Engineer: The target is the bacterial tRNA threonylcarbamoyladenosine biosynthesis protein TsaE.

Target sequence: MAFAHFENQIPTTEWFCESVAETREAGRQLAGLLRGGEVLSLEGPLGAGKTTFVQGLAEGLGCRADEVSSPTFTLVHEYPDGRLPLVHLDLYRLDSPDELAALGFDDLLAGTTIAALEWGDKFPEALPPGVWRFVFSMDGEARKIRRMP

Starting minibinder: MSRRFDLDFTAEQAIRFFLALMAIDQKNFERRTAGTDDPDERRRLLDDYQREVARLERWRERSLRRARRR

Structure prediction before any mutation:
Amino acid sequence: MAFAHFENQIPTTEWFCESVAETREAGRQLAGLLRGGEVLSLEGPLGAGKTTFVQGLAEGLGCRADEVSSPTFTLVHEYPDGRLPLVHLDLYRLDSPDELAALGFDDLLAGTTIAALEWGDKFPEALPPGVWRFVFSMDGEARKIRRMP
Amino acid sequence: MSRRFDLDFTAEQAIRFFLALMAIDQKNFERRTAGTDDPDERRRLLDDYQREVARLERWRERSLRRARRR
Repeated sequence: MAFAHFENQIPTTEWFCESVAETREAGRQLAGLLRGGEVLSLEGPLGAGKTTFVQGLAEGLGCRADEVSSPTFTLVHEYPDGRLPLVHLDLYRLDSPDELAALGFDDLLAGTTIAALEWGDKFPEALPPGVWRFVFSMDGEARKIRRMP
Repeated sequence: MSRRFDLDFTAEQAIRFFLALMAIDQKNFERRTAGTDDPDERRRLLDDYQREVARLERWRERSLRRARRR
């Protein structure tokens, strides 16, 4: 029988991260569970590690980072050349679900694309069923990431 | 074929996606600029916006080449 209570677990539902490197590693670990087509809702305050987690996710998929994005205006970032296509969207900058529709959000989600949505709870009616929800919180310099049921 | 490397967009989908992003970025740039009178902050906003526009234009060019390649 497994002795999960005393070992250094890598939980699929919860991470405690004491550094940027650990937050990135949590993203790398999630990448191993993805089969294609998952929509990930990343919820929580600014600075809670959402973007770092997505960078780890991209690394775990083997994606290339082609360009430095603007921290102020980047709404969408495509991570090409990975095991699965990855698109990172930041919905904070959108005013309505109409703008998400105008992007062709349904087309973006077609096939095997992984969509990582920062502020994914902003337009919940726009999301497909079966979205994977992750809640990010801060405790001093530590970060907690929890997948909701 | 490059479907495993990129979004599987037709040329029309890529153009629509690009135009929507440009419109949202322009609106957000105008909103942010209207929210400050600090000339240094306005300059940083312009520089950031111009970099993002250039990135999106390069993305559009690559996406159209991928959609047309055959």

Analyst: All structures and binding outcomes here are computed predictions, not measurements.

Engineer: The first variant has isoleucine in place of Phe5, in the binder's N-terminal loop, and arginine in place of Lys27, in helix 1. Phe5 makes a backbone hydrogen bond with the target's Asp81, and Lys27 pairs with its Asp95 and Glu99. What happens?

Analyst: It ranks about level, so the starting design remains the parent. Ile5 trades that bond for packing on the target's Leu84 and Pro85. Arg27 keeps the salt bridges and reaches the backbone of the target's Arg93. Gains and losses may cancel.

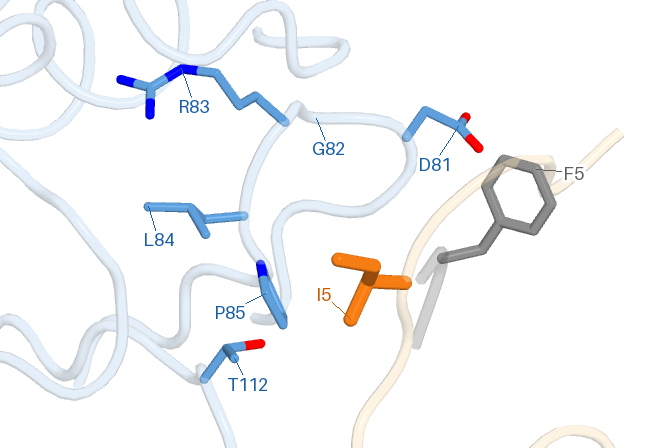
Isoleucine in place of Phe5 near the target's Asp81, Leu84 and Pro85, with the old side chain gray, the new one orange and target residues blue. Each close-up shows one of several predicted models, with close polar atoms joined by dashes; the discussion ignores those that don't recur across predictions.

Engineer: What about tyrosine in place of Arg31 and glutamate in place of Arg55? Arg31, in helix 1, pairs with the target's Asp95. Arg55, in helix 2, touches its Glu67, Ser69 and Val76 backbone.

Analyst: That ranks worse. Neither new residue holds a contact, and the binder's Arg58 loses its salt bridge with Glu67. These acidic target sites probably favor positive partners.

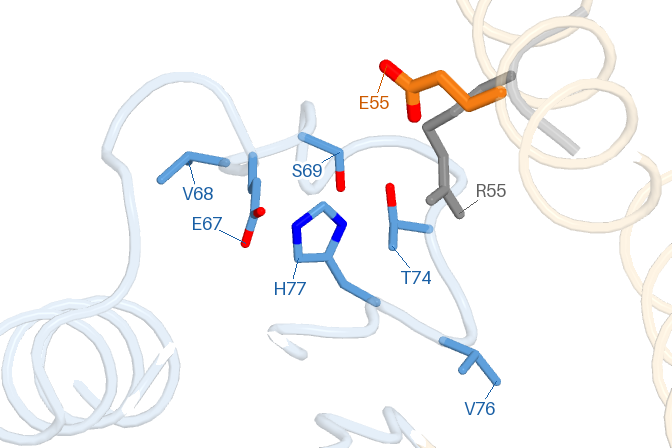
Glutamate in place of Arg55, with the target's Glu67, Ser69 and Val76.

Engineer: Next is leucine in place of Arg4, which grazes the target's Asp81 and Gly82, with serine in place of Arg16, which pairs with its Asp107 from helix 1.

Analyst: The variant ranks below the parent. Ser16 loses the salt bridge, Leu4 makes little contact, and the binder shifts, breaking its Leu7 backbone bond to the target's Glu78. Either substitution could be responsible.

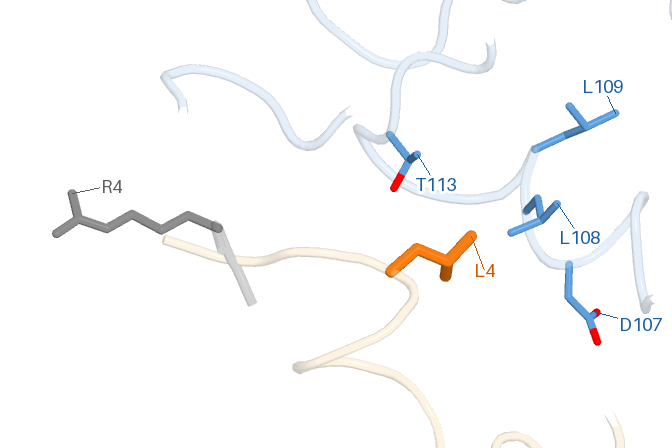
Leucine in place of Arg4 near the target's Leu108 and Thr113, with the old binder laid onto the new pose.

Engineer: And alanine in place of Leu21, with leucine in place of Arg60? Leu21 rests on the target's Leu75, Val76 and Leu103, while Arg60, in helix 2, has no steady partner.

Analyst: The ranking is essentially unchanged, and the parent stays. Ala21 only brushes Leu75 and Leu103, and Leu60 makes no lasting contact. The contacts don't explain why losing that packing costs so little.

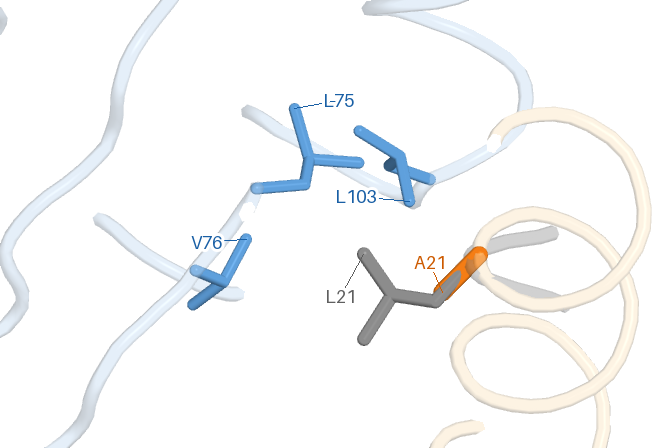
Alanine in place of Leu21, facing the target's Leu75, Val76 and Leu103.

Engineer: Now take tyrosine in place of Phe5, glutamine in place of Glu52 and lysine in place of Arg66. Phe5 bonds to the target's Asp81. In helix 2, Glu52 lies against its Phe73 and hydrogen-bonds to Thr74, and Arg66 pairs with its Glu78.

Analyst: This one ranks worse. The pose shifts, Tyr5 lands on Thr74, Gln52 bonds to the Phe73 backbone, and Lys66 has no salt bridge. The binder's Phe29 and Tyr49 leave Phe73, which may account for the drop.

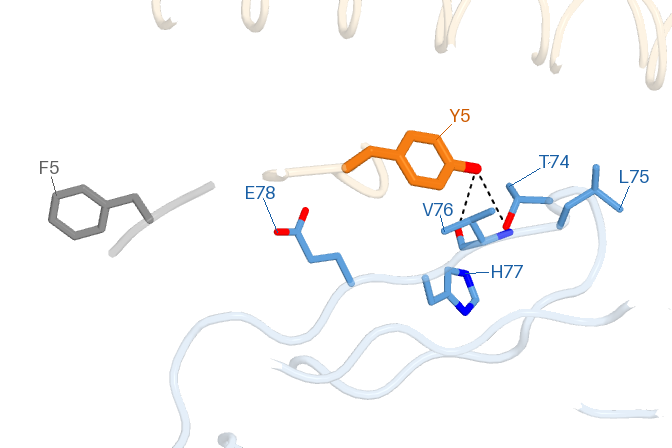
Tyrosine in place of Phe5 near the target's Thr74 to Glu78, with the old binder laid onto the new pose.

Engineer: How about serine in place of Asp25 and glutamate in place of Arg62? Asp25 skims the target's Phe73 and Leu75, and Arg62 forms a salt bridge with its Glu67.

Analyst: Again a worse ranking. Both new residues lack steady partners, and the binder moves, losing packing on Phe73 and its Leu7 backbone bond. Repulsion between Glu62 and Glu67 is a plausible cause.

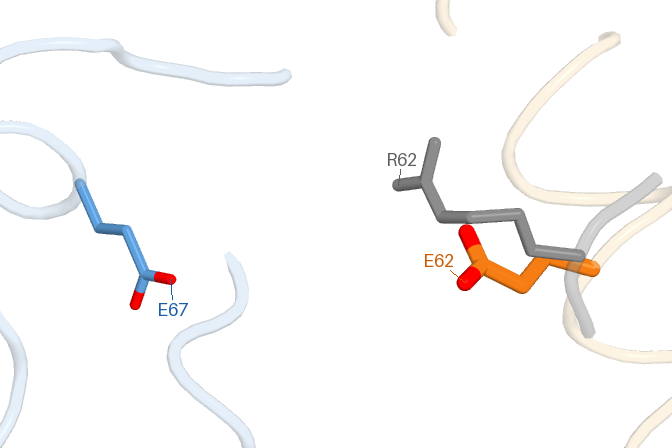
Glutamate in place of Arg62, with the target's Glu67.

Engineer: Suppose helix 2 has valine in place of Leu45 and arginine in place of Glu52. Both old residues touch the target's Phe73, and Glu52 also bonds to its Thr74.

Analyst: It ranks far worse, and no reliable binding arrangement emerges. Valine is shorter and suits a helix less well, while arginine reverses the charge, so either might disrupt the fit around Phe73.

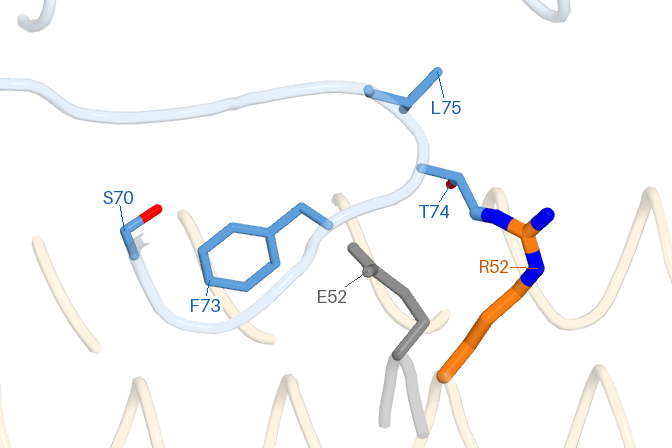
Arginine in place of Glu52, with the target's Ser70, Phe73 and Thr74.

Engineer: What of leucine in place of Phe9, with arginine in place of Lys27 again? Phe9, in the loop, sits against the target's Asp107 and Leu108, and Lys27 bridges to its Asp95 and Glu99.

Analyst: This ranks better and becomes the parent. Leu9 keeps only Asp107, and the binder's Trp59 gains packing on the target's Val76. Arg27 again adds a bond to the Arg93 backbone, which its broad guanidinium group can offer while keeping the salt bridges. Since it brought no gain alongside Ile5, it can't take sole credit.

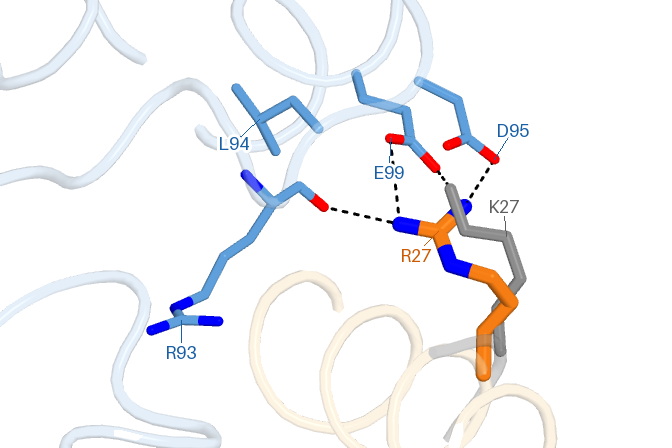
Arginine in place of Lys27, with the target's Arg93, Asp95 and Glu99.

Engineer: On that parent, consider leucine in place of Phe17, methionine in place of Arg32 and glutamate in place of Asp48. Phe17 covers the target's Val76, Leu103 and Leu108. Arg32 hardly reaches its Thr72 and Phe73, and Asp48, in helix 2, leans on Phe73.

Analyst: The variant ranks better, and all three substitutions carry forward. The longer Glu48 hydrogen-bonds to the target's Ser70 and Thr72. Met32 packs on Thr72 and Arg93, removing a positive charge near that arginine. Leu17 retains only Leu103. A closer fit around Thr72 may explain the gain, though no substitution is isolated.

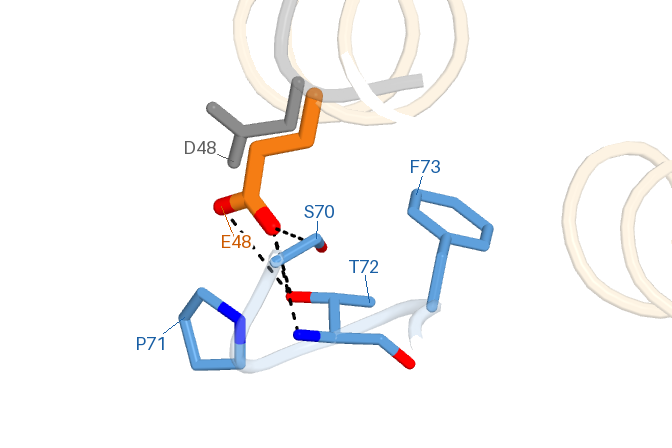
Glutamate in place of Asp48, beside the target's Ser70 to Phe73.

Engineer: Then comes tryptophan in place of Arg4, which now rests on the target's Asp81, and aspartate in place of Asn28, which touches its Phe73 and Arg93 from helix 1.

Analyst: That ranks far below the parent. Asp28 gains a salt bridge with Arg93, and Trp4 settles among the target's Val76, Val87, Leu103 and Leu108. But the pose shifts, and the binder's Phe5 loses its backbone bonds to the target's Asp81 and Gly82, which may outweigh the new contacts.

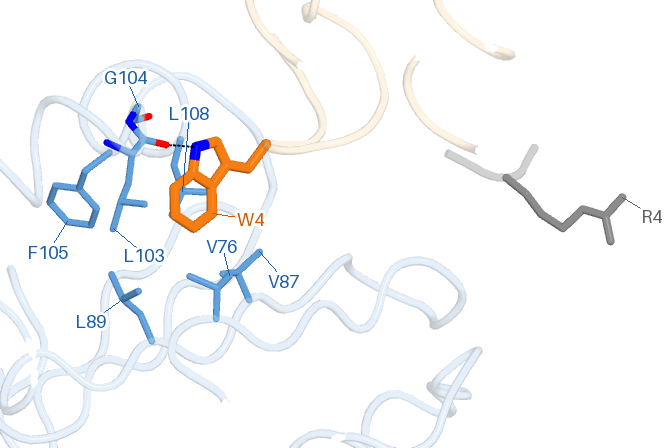
Tryptophan in place of Arg4 near the target's Val76, Val87, Leu103 and Leu108, with the old binder laid onto the new pose.

Engineer: What about glycine in place of Arg16 and proline in place of Ile24? Arg16 pairs with the target's Asp107, and Ile24 nestles among its Leu75, Leu94, Glu99 and Leu103.

Analyst: Far worse, with no dependable pose predicted. Glycine loosens helices and proline interrupts their backbone hydrogen bonding, so helix 1 probably suffers, besides losing both side chains.

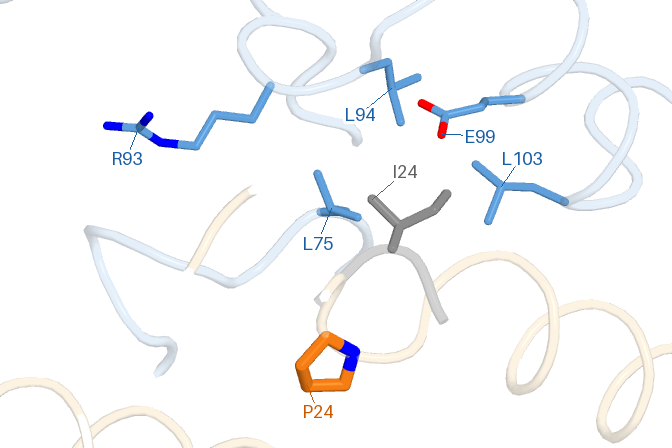
Proline in place of Ile24 near the target's Leu75, Leu94 and Leu103, with the variant laid onto the earlier design's pose.

Engineer: Another variant combines tryptophan in place of Arg4, glycine in place of Asp6 and glutamine in place of Arg42. Arg4 touches the target's Asp81. Asp6 bonds to that residue's backbone, despite the like charges of Asp81 and Glu78. Arg42, in helix 2, has no steady partner.

Analyst: It too ranks far worse. The binder shifts, Trp4 lies by the target's Leu103 and Leu108, Gly6 makes a backbone bond with Glu78, and Gln42 stays unengaged. Phe5 again loses its backbone pairing, suggesting that the loop's placement matters.

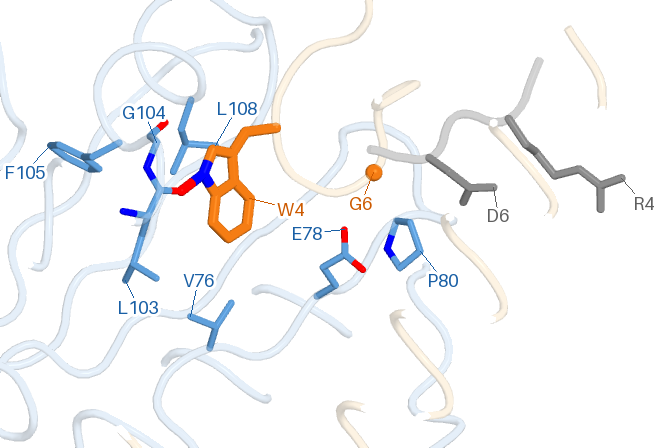
Tryptophan in place of Arg4 and glycine in place of Asp6 near the target's Glu78, Leu103 and Leu108, with the old binder laid onto the new pose.

Engineer: And tryptophan in place of Arg4, valine in place of Asp25 and glycine in place of Ala34? Arg4 contacts the target's Asp81, Asp25 grazes its Phe73 and Leu75, and Ala34, in helix 1, has no lasting contact.

Analyst: The ranking is much worse. Val25 packs on Leu75, Gly34 adds no contact, and Trp4 joins the target's Val87, Leu89, Leu103 and Leu108. Phe5's backbone bonds vanish again, a likely cost, and glycine may also weaken the helix.

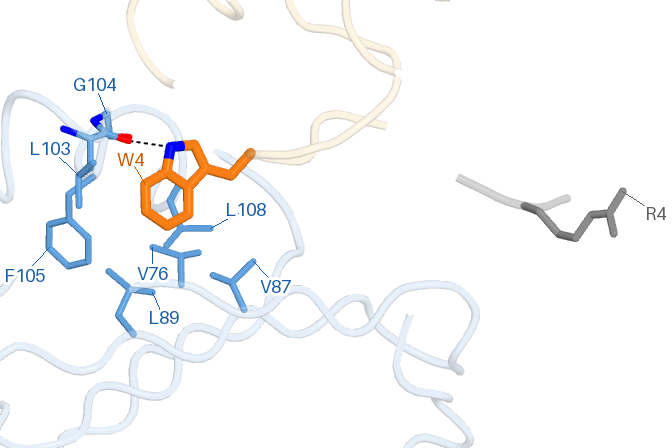
Tryptophan in place of Arg4 near the target's Val87, Leu89 and Leu103, with the old binder laid onto the new pose.

Engineer: How does glutamine in place of Met32 fare with isoleucine in place of Tyr49? Met32 lies on the target's Thr72 and Arg93, and Tyr49 on its Phe73.

Analyst: It ranks worse. Gln32 keeps Thr72 but lets go of Arg93, while Ile49 still touches Phe73. A more polar residue at 32 or the missing aromatic ring at 49 could make for poorer packing.

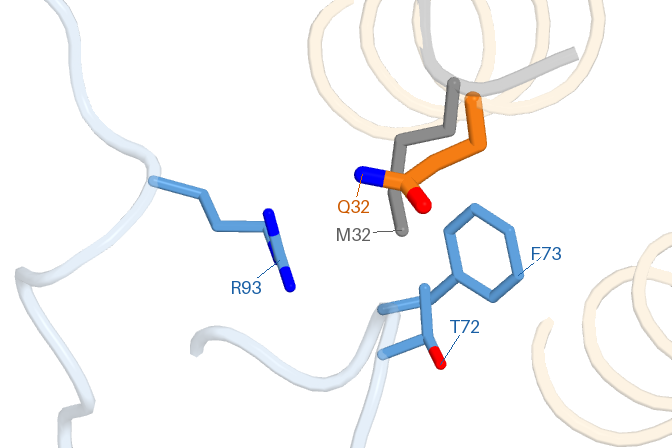
Glutamine in place of Met32, with the target's Thr72, Phe73 and Arg93.

Engineer: Now take tryptophan in place of Arg4, alanine in place of Asp6 and aspartate in place of Glu48. Arg4 and Asp6 contact the target's Asp81, and Glu48 bonds to its Ser70 and Thr72.

Analyst: This ranks far worse. Trp4 takes over the backbone bond to Asp81, Ala6 contacts the target's Glu78 and Thr113, and the shorter Asp48 loses its hydrogen bonds. Every Trp4 variant loses Phe5's backbone pairing, wherever the ring lands, so tryptophan probably disturbs the loop, although it never appears alone.

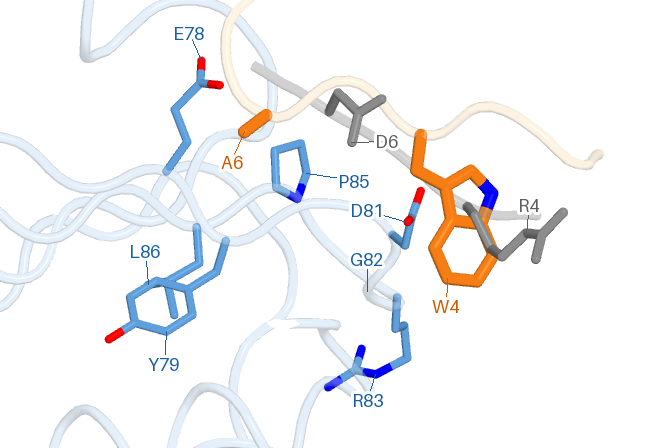
Alanine in place of Asp6 and tryptophan in place of Arg4, with the target's Glu78, Asp81, Gly82 and Arg83.

Engineer: What about phenylalanine in place of Leu17 and threonine in place of Ile24? Both old residues touch the target's Leu103, and Ile24 also meets its Leu75, Leu94 and Glu99.

Analyst: It ranks far worse, without a trustworthy pose. Earlier parents accommodate Phe17, so the likelier cause is Thr24, smaller and more polar in a largely hydrophobic site.

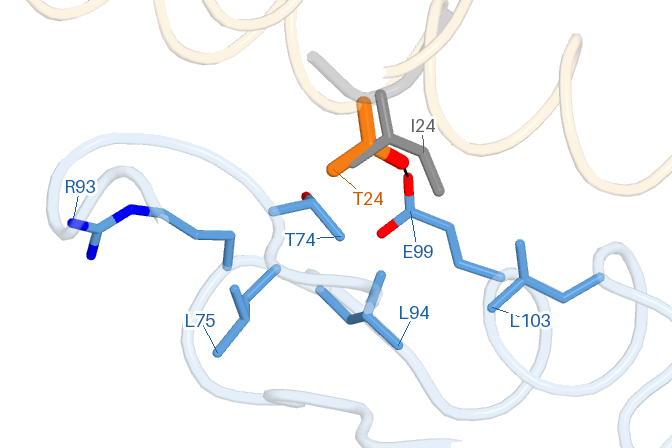
Threonine in place of Ile24, with the target's Leu75, Leu94, Glu99 and Leu103.

Engineer: Which design comes out on top?

Analyst: The parent carrying Leu9, Leu17, Arg27, Met32 and Glu48. It ranks far better than the start, and its predicted interface is confident.

Final sequence: MSRRFDLDLTAEQAIRLFLALMAIDQRNFERMTAGTDDPDERRRLLDEYQREVARLERWRERSLRRARRR

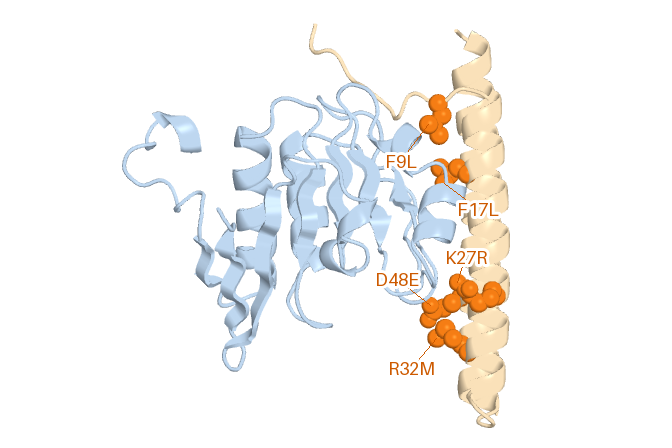
The final complex, with the target pale blue, the binder pale orange and side chains that differ from the start as orange spheres.

Engineer: What does this target want from a binder?

Analyst: The predictions favor hydrophobic packing bordered by matching polar contacts, though every variant combines substitutions, so individual preferences are inferred. The binder's Ile24 fits among the target's Leu75, Leu94 and Leu103, while position 21 seems to tolerate a smaller residue. The binder's Phe29, Leu45, Tyr49 and Glu52 surround the target's Phe73, with nonpolar Met32 and the long-reaching Glu48 engaging its Thr72.

Arginines at binder positions 16, 27, 31, 55, 58, 62 and 66 suit the target's acidic residues, including Asp107, Asp95, Glu99, Glu67, Asp66 and Glu78. The binder's Phe5 and Leu7 hold the loop against the target through backbone bonds.

The predictions disfavor charge reversals in helix 2, helix-breaking residues, a polar side chain at 24, and tryptophan at 4, even where it finds hydrophobic contacts of its own.